Mutating a minibinder against a capsid protein

A tyrosine stands on one strand of the target, a capsid protein, offering both an aromatic ring and a hydroxyl group. The site around it includes charged side chains and a stretch rich in valine and alanine. The 91-residue starting minibinder faces this surface with its second and third helices.

Target sequence: MASNFTQFVLVDNGGTGDVTVAPSNFANGVAEWISSNSRSQAYKVTCSVRQSSAQNRKYTIKVEVPKVATQTVGGVELPVAAWRSYLNMELTIPIFATNSDCELIVKAMQGLLKDGNPIPSAIAANSGIY

Starting binder: SEEDKLKKKLNKQFKELAKKRKKAAKKVEGAGKSSKDENMKLIKELQELIDEAQDLGSDYFQLDDDEEMDAVRKVIPQLLDLFEKVVKYLQ

Predicted complex (target, then binder):
């Protein structure tokens, strides 16, 4: 069975400015992908899965999005890691869920974030739901 | 537990960051009288401290430690303010 711990495009900007994250660590059941930037300026994705109770399996998925600011002094660019935004998601699935049940959940996640739908539109506009 | 050991390590690193910030703040107070080379070294020192703070924030986030994440978030603007002050002397 082929490994799924492979690099992927996290932010698709149409080629130019794409953010690709690559496998960087897999310890204690936590898979980590990171972009090629320095650690403080890198995108980070982590994913783990565990049986969280007798009847439930839980995925914990985290994304860190950096903001790098640049100052210029005497023709020298001085980048600084100004802040990070954090995405924390948990998915709880019954241990008896079939592959088809899990595929439906993935489709729901894709629909939730589909371009033009209410939640991604609100986030991109820095607004609430109205 | 391994998570408790990591949290203790991070808490120690955060305390050391606070000490480094105080030392850097004193250097920034004197930046107007310092040479260009001294201020460029101070800028690199501040960049490193900001990087350490961002790494701590990331590590606390991965541990679901909201309290320490918030504490780090408050320190980062303080470090950025120091960085900006030194940049102004060099512009």

Every verdict on binding here comes from scoring predicted structures, so structures and outcomes alike are computed rather than measured. Each candidate mutates the current lead, meaning the best binder so far.

Candidate 1. Is complex formation with the target favoured or disfavoured by Ile43Leu/Gln54Lys? Prediction: Strongly disfavoured. In the starting binder, Ile43 rests against target Leu78, while Gln54 hydrogen-bonds to the backbone of target Ala81 and Ala82. The variant cannot be placed reliably. Lysine may be a poor substitute for an amide that both donates and accepts hydrogen bonds, but neither mutation is tested alone.

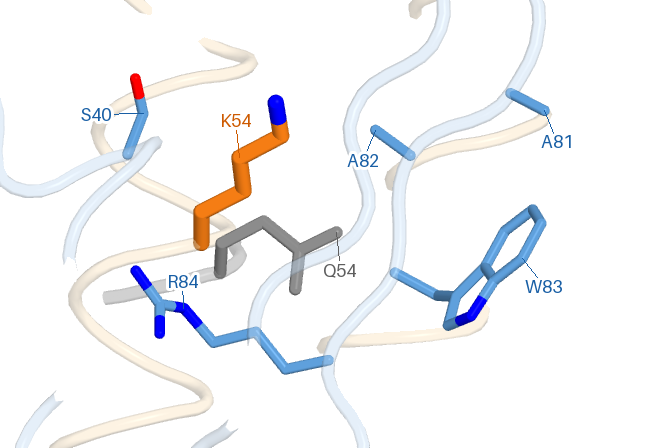
Gln54Lys beside target Ala81, Ala82 and Trp83, with the old side chain gray, the new one orange and target residues blue. Only one of the repeated predictions is pictured each time, with dashes for its possible hydrogen bonds; some don't hold up in repeat predictions, and the text doesn't count them.

Candidate 2. Should I expect Asp55Glu to boost binding? Prediction: Yes, a boost is likely. Binder Asp55 only packs against target Arg39, whereas glutamate also forms a salt bridge with it and touches target Ser40. The extra methylene probably brings the negative charge within easier reach of this loop. This becomes the current lead.

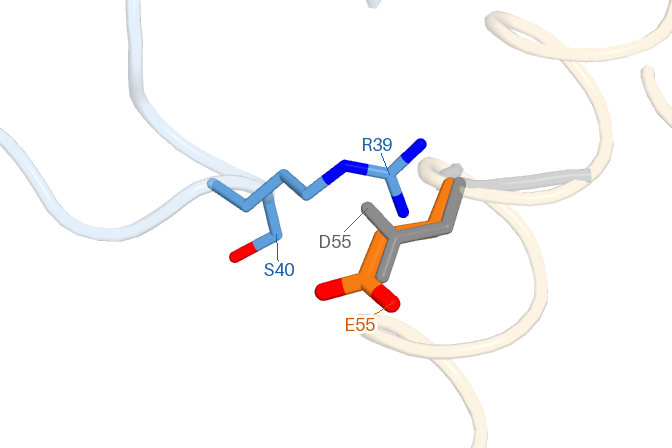
Asp55Glu with target Arg39 and Ser40.

Candidate 3. What is the call on Asp59Gln/Gln62Asn: keep, cut, or indifferent? Prediction: Cut; binding worsens greatly. In the lead, Asp59 pairs with target Arg39, and Gln62 hydrogen-bonds to target Thr46 and Glu64. No dependable model of the new complex emerges. Removing the charge or shortening the amide side chain could each be responsible.

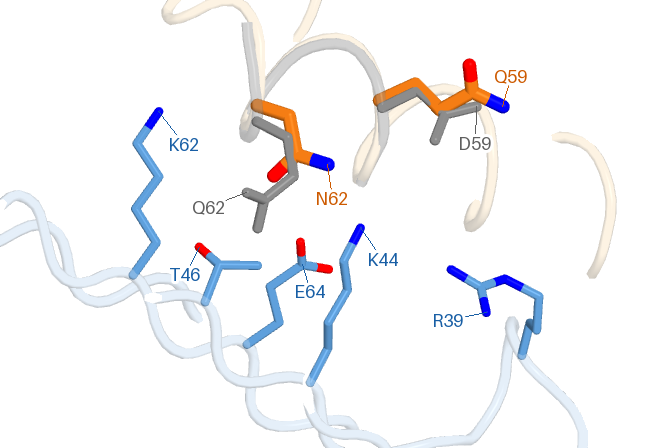
Asp59Gln/Gln62Asn near target Arg39, Thr46, Lys62 and Glu64.

Candidate 4. If we swap in Gln54Trp/Glu55Gln/Phe83Val, does the binder hold onto the target any differently? Prediction: Yes, it loses much of its hold. Its position becomes uncertain, so only the old contacts offer clues. The mutations remove the amide that bonds to target Ala81 and Ala82, the charge facing target Arg39, and the ring lying against target Gln71 and Val80.

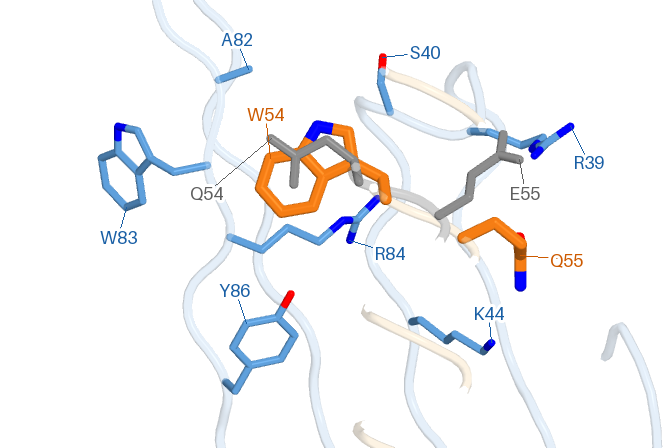
Gln54Trp/Glu55Gln among target Arg39, Ser40, Trp83 and Arg84.

Candidate 5. Does Gly57Thr/Ser58His/Gln62Tyr favour or disfavour the complex? Prediction: It is heavily disfavoured. The lead's Gly57 grazes target Tyr86, while its Ser58 and Gln62 share a hydrogen-bond network with target Lys44, Thr46 and Glu64. Bulky rings may not fit that network, though the variant yields no trustworthy arrangement to confirm this.

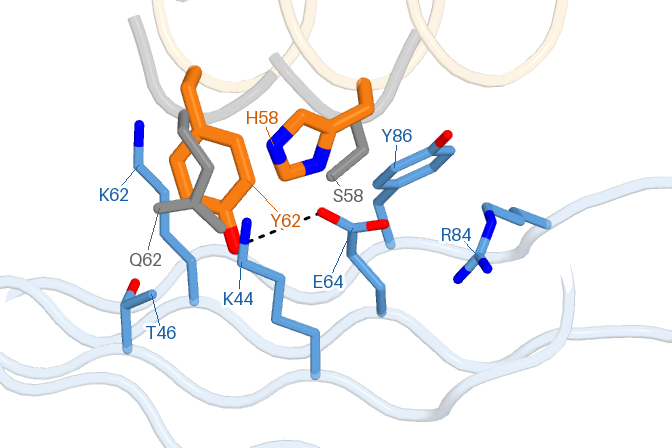
Ser58His/Gln62Tyr facing target Lys44, Thr46, Lys62 and Glu64.

Candidate 6. Should I expect Glu55Arg/Leu80Arg/Gln91Leu to strengthen binding? Prediction: No, expect a steep decline. Binder position 55 now sets a positive charge beside target Arg39, plausibly turning attraction into repulsion. Binder Arg80 loses leucine's packing against target Val80 and Ala82, and binder Leu91 loses glutamine's hydrogen bond to the backbone of target Thr72. All three may contribute.

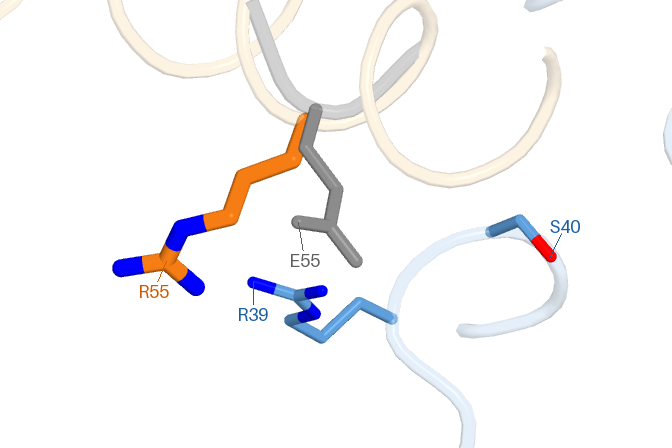
Glu55Arg next to target Arg39 and Ser40.

Candidate 7. Give me a call on Ile50Ser/Glu55Asp: keep, cut, or indifferent? Prediction: Cut; binding worsens. Binder Ser50 trades nonpolar contact with target Val80 and Ala81 for a hydrogen bond to the latter's backbone. Binder Asp55 still pairs with target Arg39 but misses target Ser40, and binder Asp59 loses its salt bridge. The shorter acid probably explains some of the drop, since it reverses candidate 2.

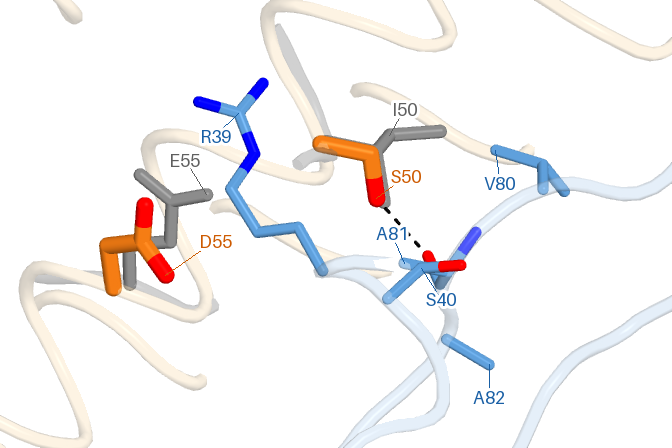
Ile50Ser/Glu55Asp with target Arg39, Ser40, Val80 and Ala81.

Candidate 8. With Ser58Asn/Phe61Ser swapped in, does the binder's grip change? Prediction: Yes, it weakens sharply. The lead's Phe61 lies across target Lys62, Glu64, Tyr86 and Asn88, and its Ser58 bonds to target Lys44 and Glu64. Serine seems too small to replace the ring, but the variant has no reliable placement and either mutation could matter.

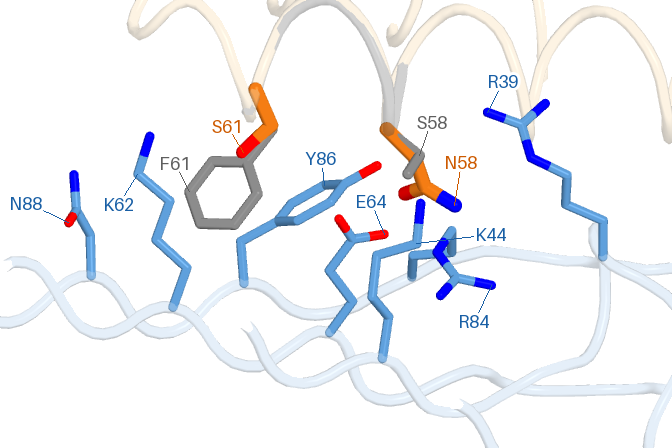
Ser58Asn/Phe61Ser overlaid on the earlier design's pose, near target Lys44, Lys62, Glu64 and Tyr86.

Candidate 9. Is complex formation favoured or disfavoured by Asp64Glu/Glu84Val? Prediction: Disfavoured by a wide margin. Binder Glu64 keeps the loop's salt bridge to target Lys62 but approaches the like charge of target Glu90, so extra length may hurt here. Binder position 84 only brushes target Gln71, before and after. Elsewhere, binder Glu55 and Asp59 give up contacts with target Arg39.

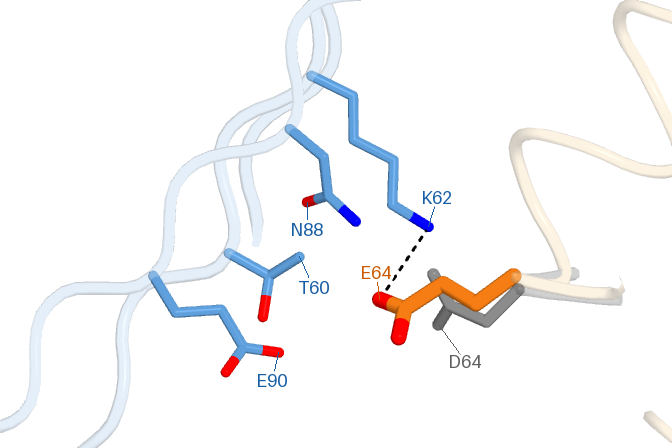
Asp64Glu beside target Lys62, Asn88 and Glu90.

Candidate 10. Is Ile43Val/Gln91Asn likely to boost binding? Prediction: Yes, expect a gain. Binder position 43 shifts from target Leu78 to target Val73, which binder Met40 now touches too. Binder Asn91 keeps the hydrogen bond to the backbone of target Thr72 and adds one to that of target Gly74. The pair appears to secure this end of the site, and both enter the current lead.

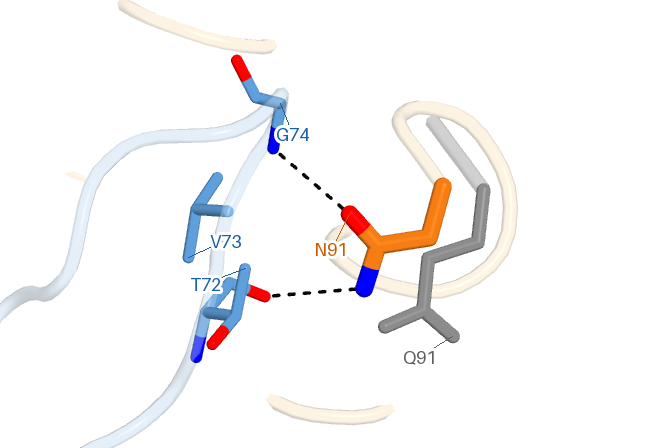
Gln91Asn along target Thr72, Val73 and Gly74.

Candidate 11. Keep, cut, or indifferent on Ile50Leu/Phe61Met/Arg73Glu? Prediction: Cut; binding is far poorer. Of the four target residues the ring covered, binder Met61 packs against only Tyr86. Binder Leu50 scarcely reaches target Ala81, and binder Glu73 loses arginine's bond to the backbone of target Arg84. Thinner packing is a likely cause, though no single mutation can be blamed.

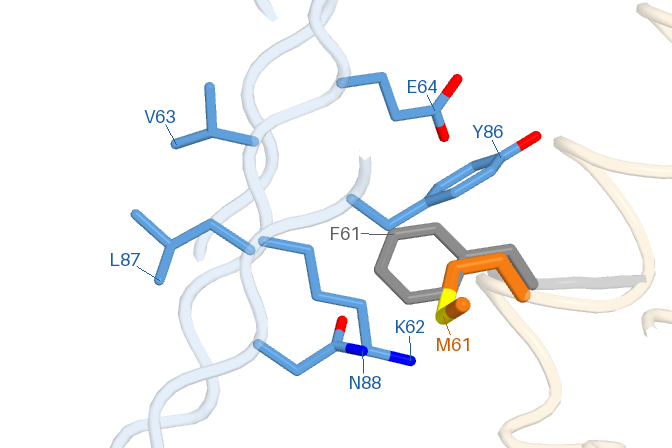
Phe61Met over target Lys62, Glu64, Tyr86 and Asn88.

Candidate 12. If we swap in Gln54Phe, does the binder hold on any differently? Prediction: Yes, it holds less well. The ring keeps glutamine's packing partners but cannot make its hydrogen bonds to the backbone of target Ala81 and Ala82. Binder Gln47 also loses its bond to target Pro79. New salt bridges from binder Glu48 and Asp51 to target Arg39 apparently fail to compensate.

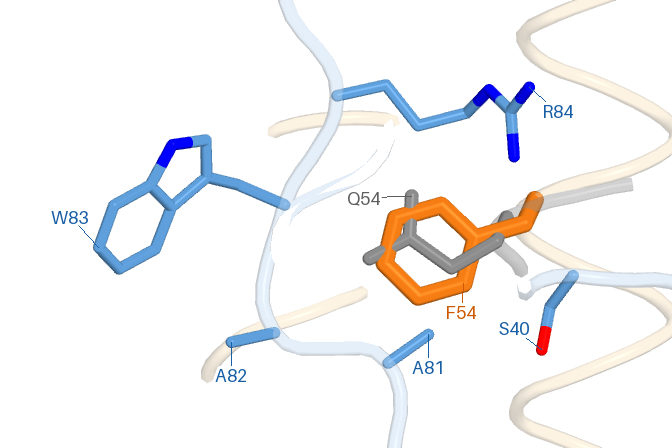
Gln54Phe among target Ser40, Ala81, Ala82, Trp83 and Arg84.

Candidate 13. Is the complex favoured or disfavoured by Gln47Lys/Gly57Gln/Glu84Gln? Prediction: Favoured. Where glycine hardly met target Tyr86, binder Gln57 packs against it and forms a hydrogen bond. Binder Gln84 gains a bond to target Gln71, while binder Lys47 exchanges a bond to the backbone of target Pro79 for packing. The new amides may outweigh that loss, and all three mutations join the current lead.

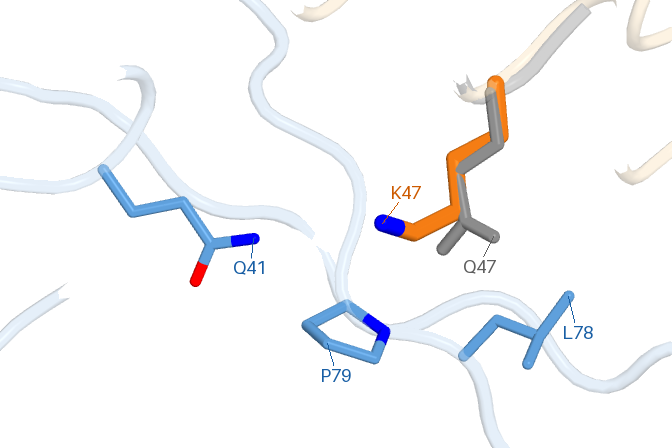
Gln47Lys near target Gln41, Leu78 and Pro79.

Candidate 14. Should I expect tighter binding from Phe61Lys? Prediction: No, expect a large decline. Lysine still touches target Tyr86 but loses the ring's packing against target Lys62, Glu64 and Asn88, along with the backbone hydrogen bond to that same Lys62. This lone mutation suggests that a flexible, charged chain cannot stand in for a broad, flat ring.

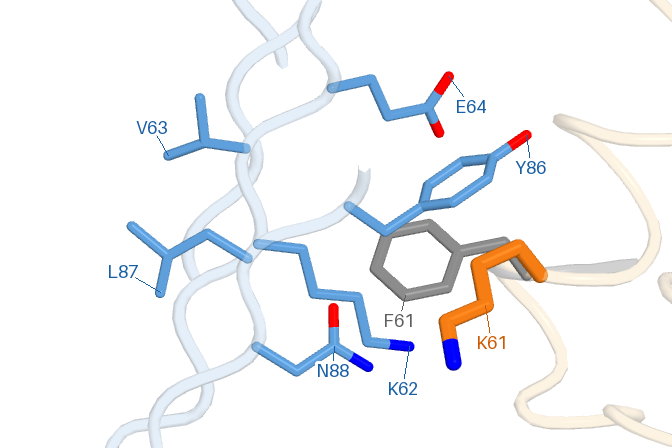
Phe61Lys with target Lys62, Glu64, Tyr86 and Asn88.

Candidate 15. What is the verdict on Arg73Glu/Phe83Gln: keep, cut, or indifferent? Prediction: Cut; binding weakens. Binder Arg73 is by now only marginally in contact, and glutamate makes no lasting contact there. Binder position 83 leaves target Gln71 and Val80 for target Leu78 and Pro79, while binder Gln54 loses its bond to target Ala81. Removing the ring may unsettle this region, though the charge reversal could also count.

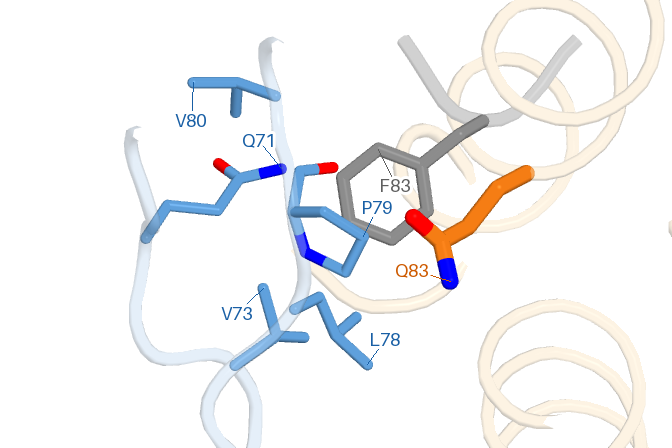
Phe83Gln among target Gln71, Leu78, Pro79 and Val80.

Candidate 16. Does the Phe61Asn variant hold onto the target any differently? Prediction: Yes, far more loosely. Asparagine retains the backbone bond to target Lys62 and adds a hydrogen bond to target Asn88, yet its packing shrinks to target Tyr86 alone. An added polar bond seems a poor exchange for the ring's coverage.

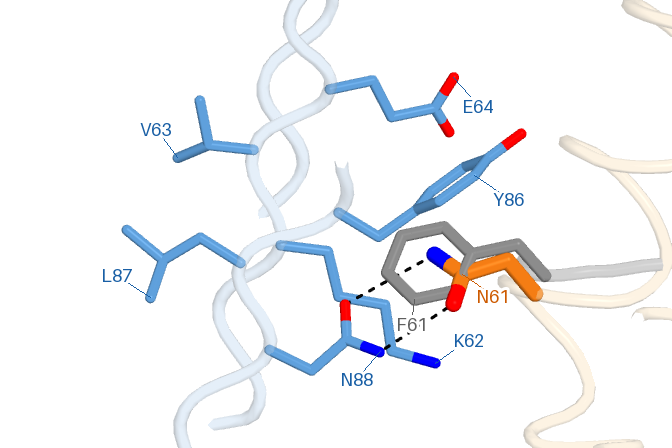
Phe61Asn facing target Lys62, Glu64, Tyr86 and Asn88.

Candidate 17. Is complex formation favoured or disfavoured by Glu29Ala/Gln54Phe/Leu80Gln? Prediction: Neither; it is about the same. Binder position 29 stays out of steady contact, and binder Phe54 again forfeits the backbone bonds to target Ala81 and Ala82. Binder Gln80, however, bonds to that Ala82 backbone where leucine only packed. This might offset the loss seen with Gln54Phe alone. The current lead is unchanged.

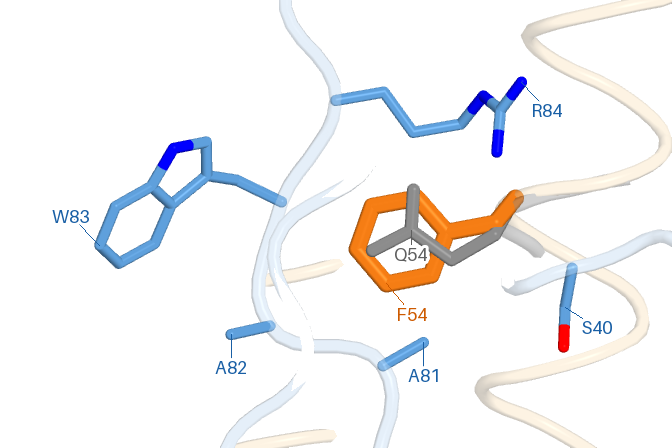
Gln54Phe beside target Ala81, Ala82, Trp83 and Arg84.

The best design overall is candidate 13, which is predicted to bind far better than the start. It carries Ile43Val/Gln47Lys/Asp55Glu/Gly57Gln/Glu84Gln/Gln91Asn.

Final binder: SEEDKLKKKLNKQFKELAKKRKKAAKKVEGAGKSSKDENMKLVKELKELIDEAQELQSDYFQLDDDEEMDAVRKVIPQLLDLFQKVVKYLN

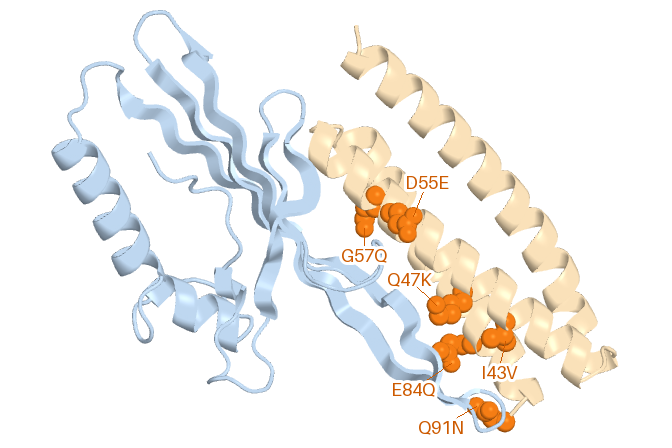
The whole final complex, with the target pale blue, the binder pale orange and side chains that differ from the start as orange spheres.

What does this target want from a binder? The predictions favour phenylalanine at binder position 61, spanning target Lys62, Glu64, Tyr86 and Asn88. They also favour glutamine at binder 54, bonding to the target backbone, and glutamate at binder 55, opposite target Arg39. Single mutations support all three choices.

On the less direct evidence of combined mutations, the predictions favour keeping the binder's polar Ser58 and Gln62, its acidic Asp59 and Asp64, and its nonpolar Ile50 and Phe83. They also lean toward valine at binder 43 and amides at binder 57, 84 and 91, which reach target Tyr86, Gln71 and the backbone around Val73. They argue against trading the ring at binder 61 for a small or flexible side chain, placing like charges near target Arg39 or Glu90, and giving up the backbone bonds to target Ala81 and Ala82 without a replacement.